# A nanobody against a DUF4440 protein

A methionine sits in a surface loop of the target, a DUF4440 domain-containing protein from Candidatus Pelagibacterales, and two loops of a nanobody reach toward it. All structures and binding effects here come from assessing computer-built interfaces, not from measurement.

Target: MSILEKLNKAIMEKDGAAAGELVHDDYKMFSHLKGEYVHMGKAGMVEAVSKGMMSPAKYRILFENDEIGFDHAYVTYQDGNTEALMCCWKFKDGKIIEVETGATKIPK

Starting nanobody: QVQLQESGGGLVQAGGSLRLSCAASGNESLLAVMGWYRQAPGKEREFVAAITSSGNTDYADSVKGRFTISRDNAKNTVYLQMNSLKPEDTAVYYCASVLREYWGQGTQVTVSS

Modelled complex:
């Protein structure tokens, strides 16, 4: 399984520990909406996965190699909102070190 | 499904202290990472501090050593202890669910010289 396939599995299973093993200690997220890095990095990601914040559907990897990956999913959050979420992932030393997210809200 | 209500703002002299509180309600996963942002007149809203439900914290460089974020998970309440306040800390302070961008209505902090 690729690193992105393993990550999606961890998210689906709410396995924050498994997600944390895939993620570099210097991990950071760039928010497309705010145009800045989101604070809390790895710790925030692990907590969100463990708490089941995200429910991905129709997951697709658009491209992946040892340095960079792109994926897409329809993500439903615990507030009931769904977004079409595209992510650009960066890898270092076989771990996820950065993501930039872009999302389109799915109207009801 | 997330409601956030800030309190504890007010007028304080430079060098003084204030403690902000944020009462939160909503789904536990949406409150996994809570934080404080602030917005001064004519400026963009900026990050102040964040805390996970397990207690990990992060701070903006401008407040490190002066501000402390904490939370009481039993009460679903997040606190910001602000010490050694400066006039440049004057802003509306917003409580947030960081990962899903739920915001409170804000509380005014004014630091006079």
């Amino acid at each position: 399984m690729s690193i992105l396939e393993k990550l999606n599995k961890a998210i689906m299973e709410k396995d924050g520990a498994a997600a944390g093993e895939l993620v570099h200690d210097d991990y950071k997220m760039f928010s497309h909406l705010k145009g800045e890095y989101v604070h809390m990095g790895k710790a925030g990601m692990v907590e969100a996965v463990s708490k089941g914040m995200m429910s991905p559907a129709k997951y697709r990897i658009l491209f992946e190699n040892d340095e960079i990956g792109f994926d897409h999913a329809y993500v439903t959050y615990q507030d009931g909102n769904t977004e079409a979420l595209m992510c650009c992932w960066k890898f270092k030393d076989g771990k996820i070190i950065e993501v930039e997210t872009g999302a389109t809200k799915i109207p009801k | 499904q997330v409601q956030l209500q800030e309190s504890g703002g007010g007028l304080v002299q430079a060098g003084g202290s204030l403690r902000l509180s944020c009462a939160a309600s909503g789904n536990e996963s949406l409150l996994a990472v809570m934080g404080w942002y602030r917005q001064a007149p004519g400026k963009e809203r900026e990050f102040v501090a964040a805390i996970t439900s397990s207690g990990n914290t992060d701070y903006a460089d401008s407040v490190k050593g002066r501000f402390t974020i904490s939370r009481d998970n039993a009460k679903n309440t997040v606190y910001l202890q602000m010490n050694s306040l400066k006039p440049e800390d004057t802003a509306v302070y917003y409580c947030a669910s960081v990962l899903r961008e739920y915001w409170g209505q804000g509380t005014q902090v004014t630091v006079s010289s």

Numbering is sequential along each chain. Every change is in the nanobody, and each mutant is built from, and compared with, the best design so far.

## The three binding loops

Imagine a mutant with E28Y, S29Y and R100H. How does its affinity compare?

Prediction: lower. Glu28 in CDR1 and Arg100 in CDR3 give up the charges that pair with target Lys51 and Glu83, while a bulky ring replaces Ser29 beside target Met53. No reliable pose emerges, so the new contacts are unknown.

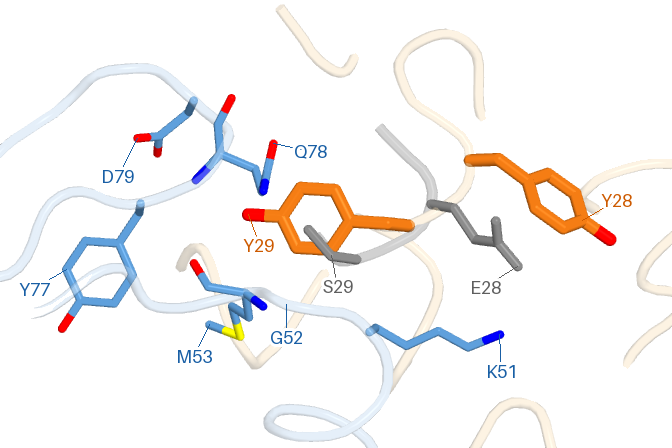
S29Y and E28Y overlaid on the earlier pose near target Lys51 and Met53, with old side chains gray, new ones orange and target residues blue. The close-ups each come from a single predicted structure, whose polar contacts are dashed; some don't hold up in repeat predictions, and the text doesn't count them.

Do S29I, L30H, T52S and R100E leave the target more firmly bound?

Prediction: no, far less firmly. Binder Leu30 originally rests on target Gln78 and Asp79, and Thr52 on target Ala43 and Glu47. The mutant's pose is uncertain, but putting glutamate at 100 near target Glu83 plausibly turns attraction into repulsion.

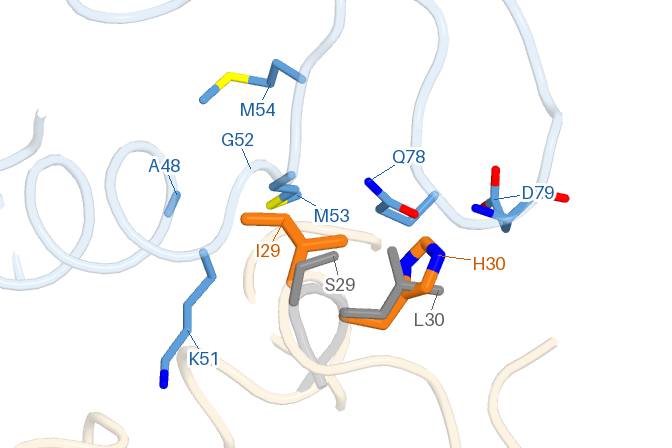
S29I and L30H overlaid on the earlier pose near target Met53, Gln78 and Asp79.

Can L30R, S53L, E101D and Y102F be regarded as beneficial?

Prediction: no, they are detrimental. Binder Ser53 and Tyr102 lose the hydroxyls suited to their hydrogen bonds with target Glu47 and Asp79, and Glu101 shortens beside target Lys34. Without a dependable pose, the cause stays open.

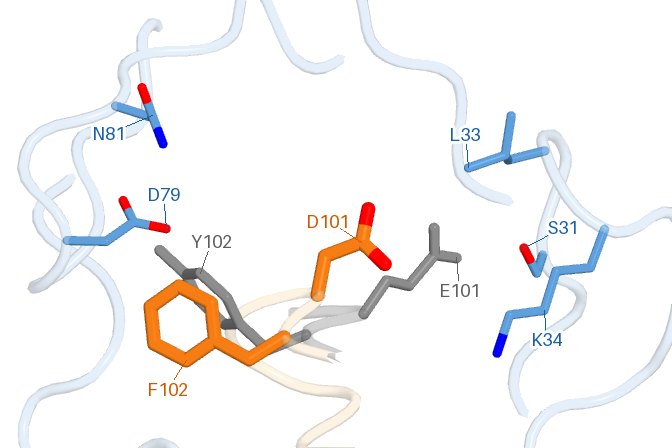
E101D and Y102F overlaid on the earlier pose near target Lys34 and Asp79.

Does the nanobody bind better with S53H, S54K and V98L?

Prediction: no, worse. Both CDR2 serines hydrogen-bond to target Glu47, whereas binder Val98 only grazes the target. Larger residues may fit poorly around that glutamate, though the mutant cannot be placed with confidence.

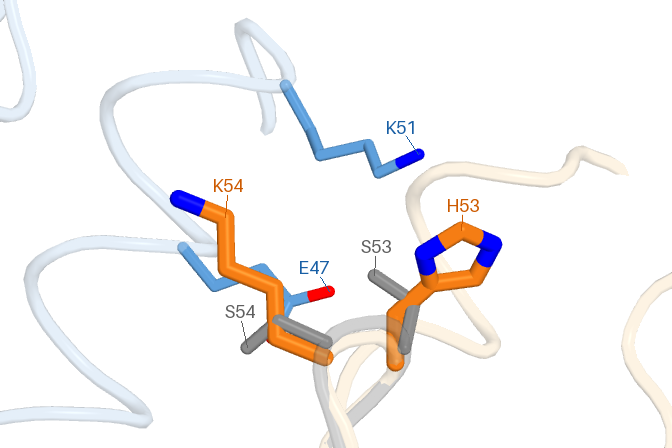
S53H and S54K beside target Glu47 and Lys51.

Are N27D, S53T and E101S expected to increase affinity?

Prediction: no, a decrease is expected. Binder Asn27, which hydrogen-bonds to target Gln78, becomes acidic, position 53 gains a methyl, and position 101 loses reach toward target Lys34. No trustworthy pose shows which matters.

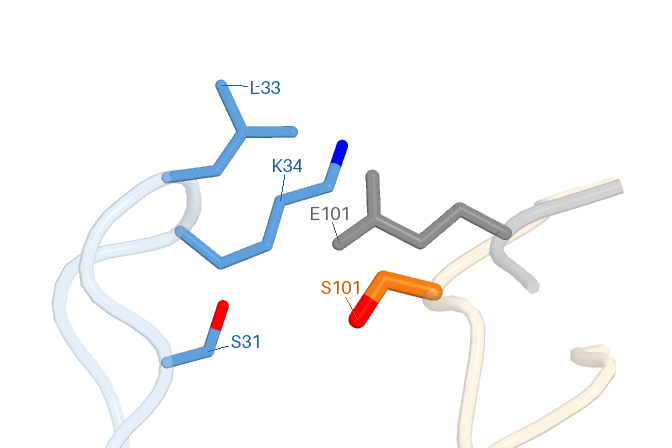
E101S near target Ser31, Leu33 and Lys34.

## Around the target's His39, Met40 and helix

Picture a mutant with S29A, T52V, S54A and D58E. Where does its affinity fall?

Prediction: higher, so these changes carry forward. Binder Ala29 keeps the serine's contacts with target Lys51, Met53 and Gln78. Val52 stays against target Glu47 and trades Ala43 for the greasy Met40. The longer Glu58 retains the hydrogen bond to target His39 and adds one to the Met40 backbone. Together these apparently outweigh the hydrogen bonds to target Glu47 that Ala54 gives up.

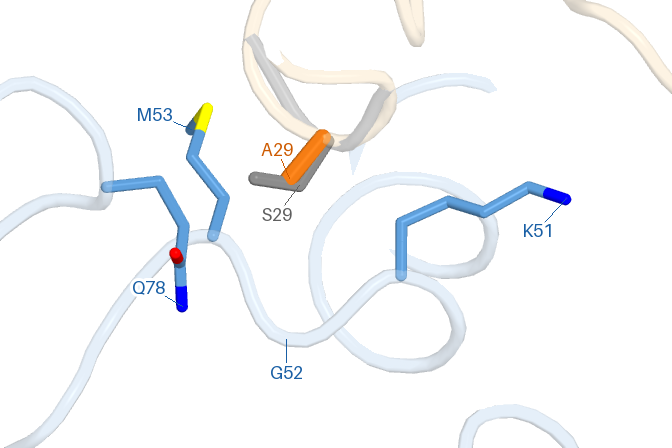
S29A beside target Lys51, Met53 and Gln78.

Is the target held more firmly with V33L, E58S and Y102D?

Prediction: no, much less firmly. Binder Val33 lies against target Met40 and Gly44, and leucine alters that shape. Ser58 is probably too short for the glutamate's hydrogen bonds, and Asp102 may repel target Asp79. The pose is too uncertain to check.

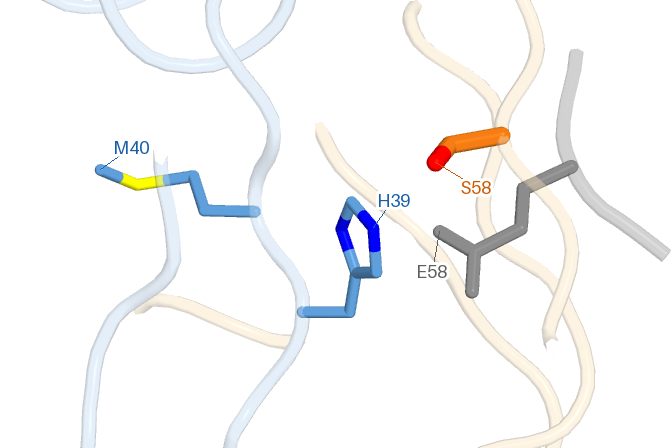
E58S beside target His39 and Met40.

Are V33I, N56S and E101M beneficial for engaging the target?

Prediction: yes, and they are kept. Binder Ile33 holds target Gly44 but leaves Met40, Ser56 loosens from target Ala43, and Met101 forfeits a salt bridge to target Lys34. The benefit may lie elsewhere: binder Leu30 gains target Met53, Leu99 gains target Ala48, and Ala32 moves from target Glu47 to Lys51.

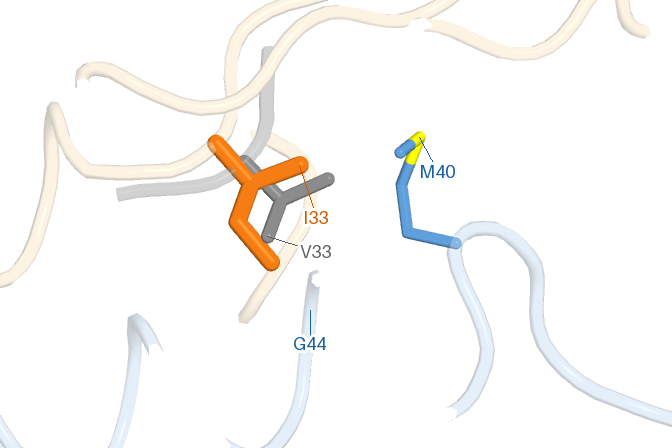
V33I beside target Met40 and Gly44.

## CDR1 and its neighbours

Does binding improve with A29Y, A32Y and A54H?

Prediction: no, it is far worse. The pose shifts. Binder Tyr29 leaves the alanine's site and hydrogen-bonds to target Asp79 and Glu83, Tyr32 meets target Ala48 and Met53, and His54 bonds to target Glu47. Meanwhile, binder Asn27 and Leu30 lose target Gln78, and Leu30 also loses Met53. The rings seem to win new contacts by unseating CDR1.

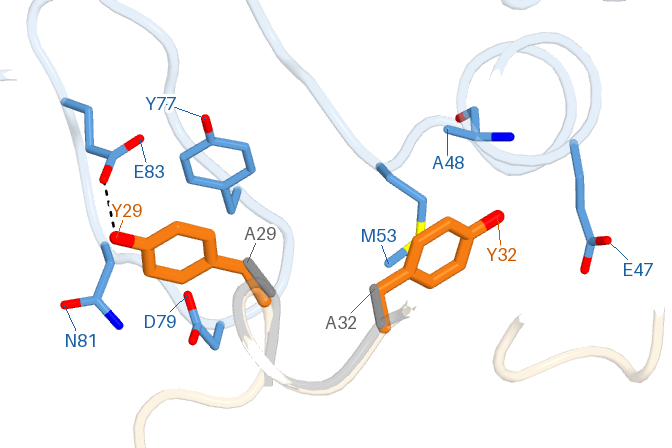
A29Y and A32Y near target Met53, Asp79 and Glu83, with the old binder overlaid on the new pose.

Should N27L, A29S and L99S raise affinity?

Prediction: no, a large decrease is expected. Binder Leu27 touches target Gln78 without the hydrogen bond, and Ser29 keeps the alanine's contacts. Ser99 loses target Ala48 and only brushes Met53, while neighbouring Arg100 loses its salt bridge to target Glu83. Nonpolar bulk at 99 may help position CDR3.

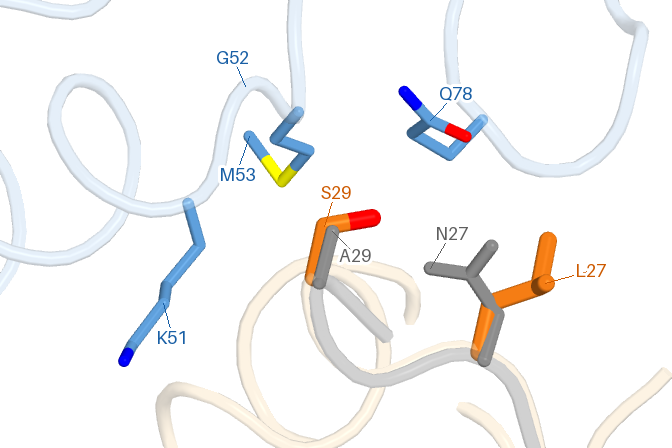
A29S and N27L beside target Lys51, Met53 and Gln78.

Suppose the nanobody carries A29E, T57I, E58L and L99A. How does its affinity compare?

Prediction: much lower. Binder Thr57 scarcely meets the target, but Leu58 cannot make the glutamate's side-chain hydrogen bonds, Ala99 offers target Met53 less surface, and Glu29 brings charge to a snug site. With no credible pose, these remain possible causes.

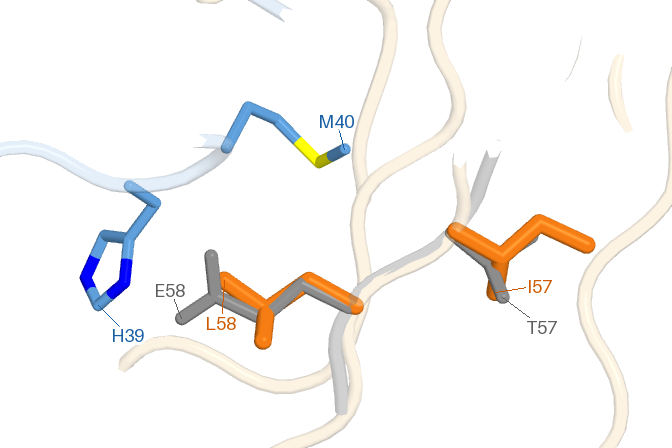
E58L and T57I overlaid on the earlier pose near target His39 and Met40.

## CDR3 and the target's Met53 and Tyr77

Would A29V, I33T, T57D and R100H give a firmer grip?

Prediction: no, a far weaker one. Binder Arg100 now lies along target Met53 and Tyr77 and pairs with Asp79 and Glu83. Histidine, shorter and mostly neutral, is unlikely to do both jobs. Position 29 also grows and 33 turns polar, and no settled pose separates these effects.

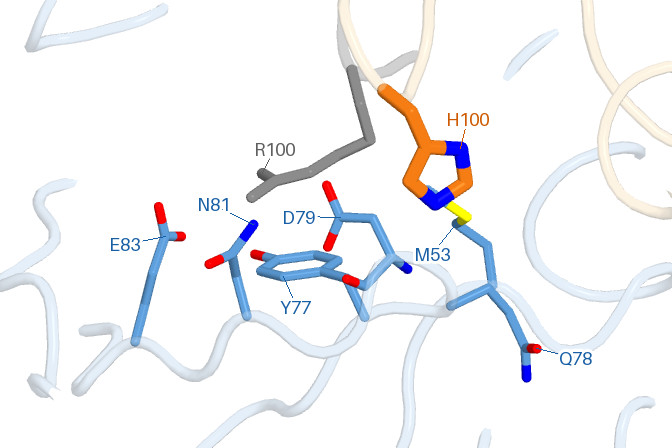
R100H overlaid on the earlier pose near target Tyr77, Asp79 and Glu83.

Can E28P and R100L be considered helpful?

Prediction: no, they are detrimental. Binder Leu100 preserves contact with target Met53, Tyr77 and Asp79 but forms no salt bridges, suggesting that packing alone cannot replace arginine. Pro28 also loses the glutamate's pairing with target Lys51, and binder Ala29 slips off target Met53, so the blame may be shared.

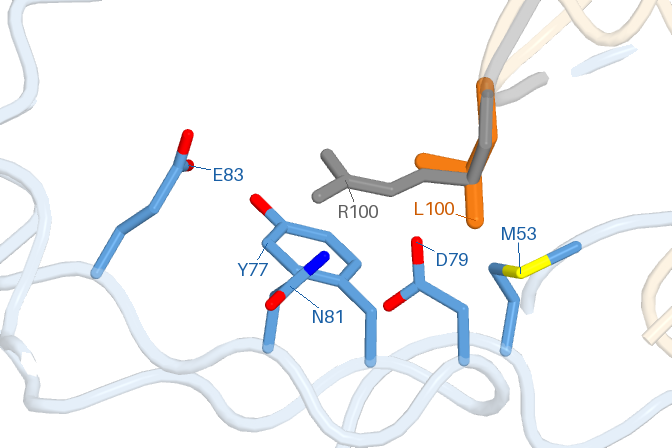
R100L among target Met53, Tyr77, Asp79 and Glu83.

Does the nanobody bind better with E28D and L99F?

Prediction: yes, and both carry forward. Binder Phe99 keeps the leucine's contacts with target Ala48 and Met53 and extends to Met54 and Tyr77. Aromatic rings suit methionine-rich surfaces, making this the likelier source of the gain, since the shorter Asp28 loses the salt bridge to target Lys51.

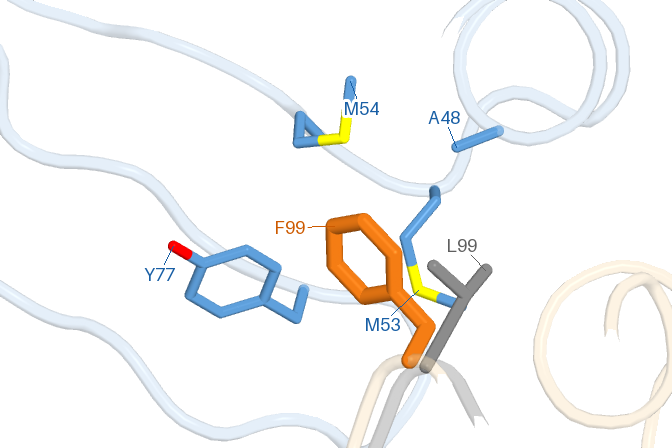
L99F among target Ala48, Met53, Met54 and Tyr77.

## Along the target's Glu47 and Lys51

Is an increase in affinity expected from D28E, I51V and S53A?

Prediction: no, a decrease. Restoring binder Glu28 does not restore its salt bridge, and position 51 only skims target Met40 before and after. The clearest loss is binder Ser53's hydrogen bond to target Glu47, which alanine's methyl cannot make.

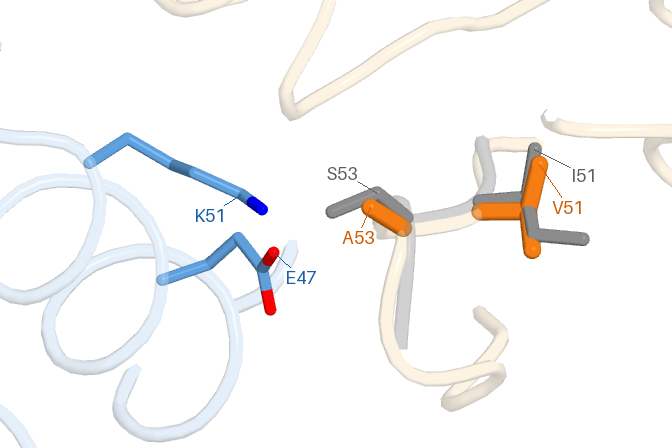
S53A and I51V near target Glu47 and Lys51.

Consider a mutant with L30Y, I33L and S56N. How does its affinity compare?

Prediction: far lower. Binder Tyr30 hydrogen-bonds to target Asp79 but abandons Met53 and Gln78. Leu33 adds contact with target Glu47, and Asn56 regains target Ala43. Yet binder Ala29 and Ala32 lose target Lys51, and Phe99 loses target Ala48, suggesting a poorer overall fit.

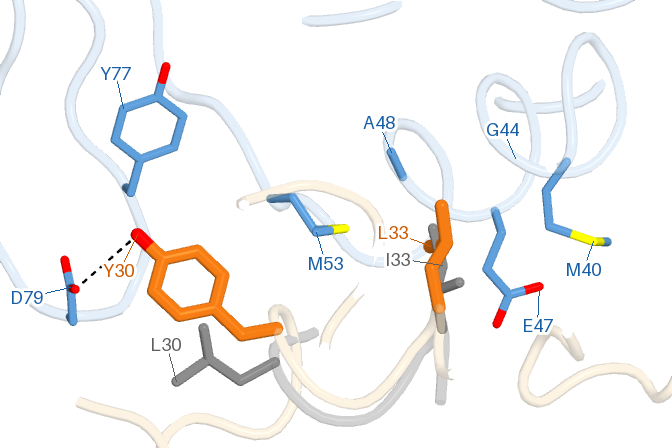
L30Y and I33L near target Gly44, Glu47, Met53 and Asp79.

## What this target wants

The best design combines E28D, S29A, V33I, T52V, S54A, N56S, D58E, L99F and E101M. It has a confidently modelled interface and is predicted to bind far better than the starting nanobody.

Final nanobody: QVQLQESGGGLVQAGGSLRLSCAASGNDALLAIMGWYRQAPGKEREFVAAIVSAGSTEYADSVKGRFTISRDNAKNTVYLQMNSLKPEDTAVYYCASVFRMYWGQGTQVTVSS

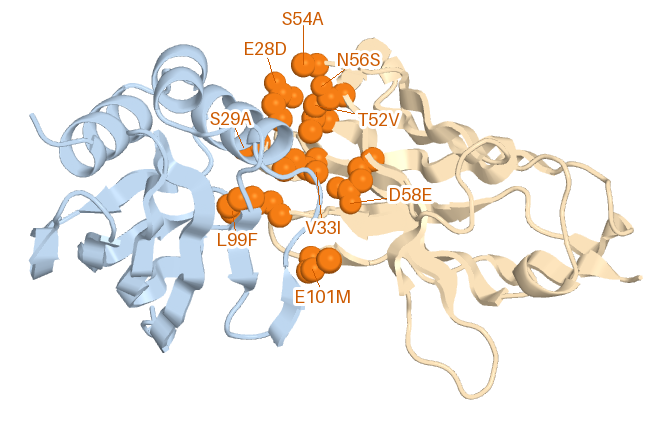
The final complex, with the target pale blue, the nanobody pale orange and side chains that differ from the start as orange spheres.

Because changes always come in groups, single-position preferences are inferences. The predictions favor nonpolar cover around target Met53: a small alanine at binder position 29, leucine at 30 and an aromatic ring at 99. Binder Ile33 and Val52 add compact packing against target Gly44 and Met40.

Around that, they favor well-placed polar partners: binder Arg100 for target Asp79 and Glu83, Tyr102 for target Asp79, Asn27 for target Gln78, Ser53 for target Glu47, and Glu58 for target His39 and the Met40 backbone. Salt bridges from binder positions 28 and 101 appear dispensable.

The predictions disfavor tyrosines crowded into CDR1, small residues at binder position 99, acids facing target Asp79 and Glu83, and replacing binder Ser53 or Arg100. New hydrogen bonds seem a poor trade when they cost the established packing around target Met53.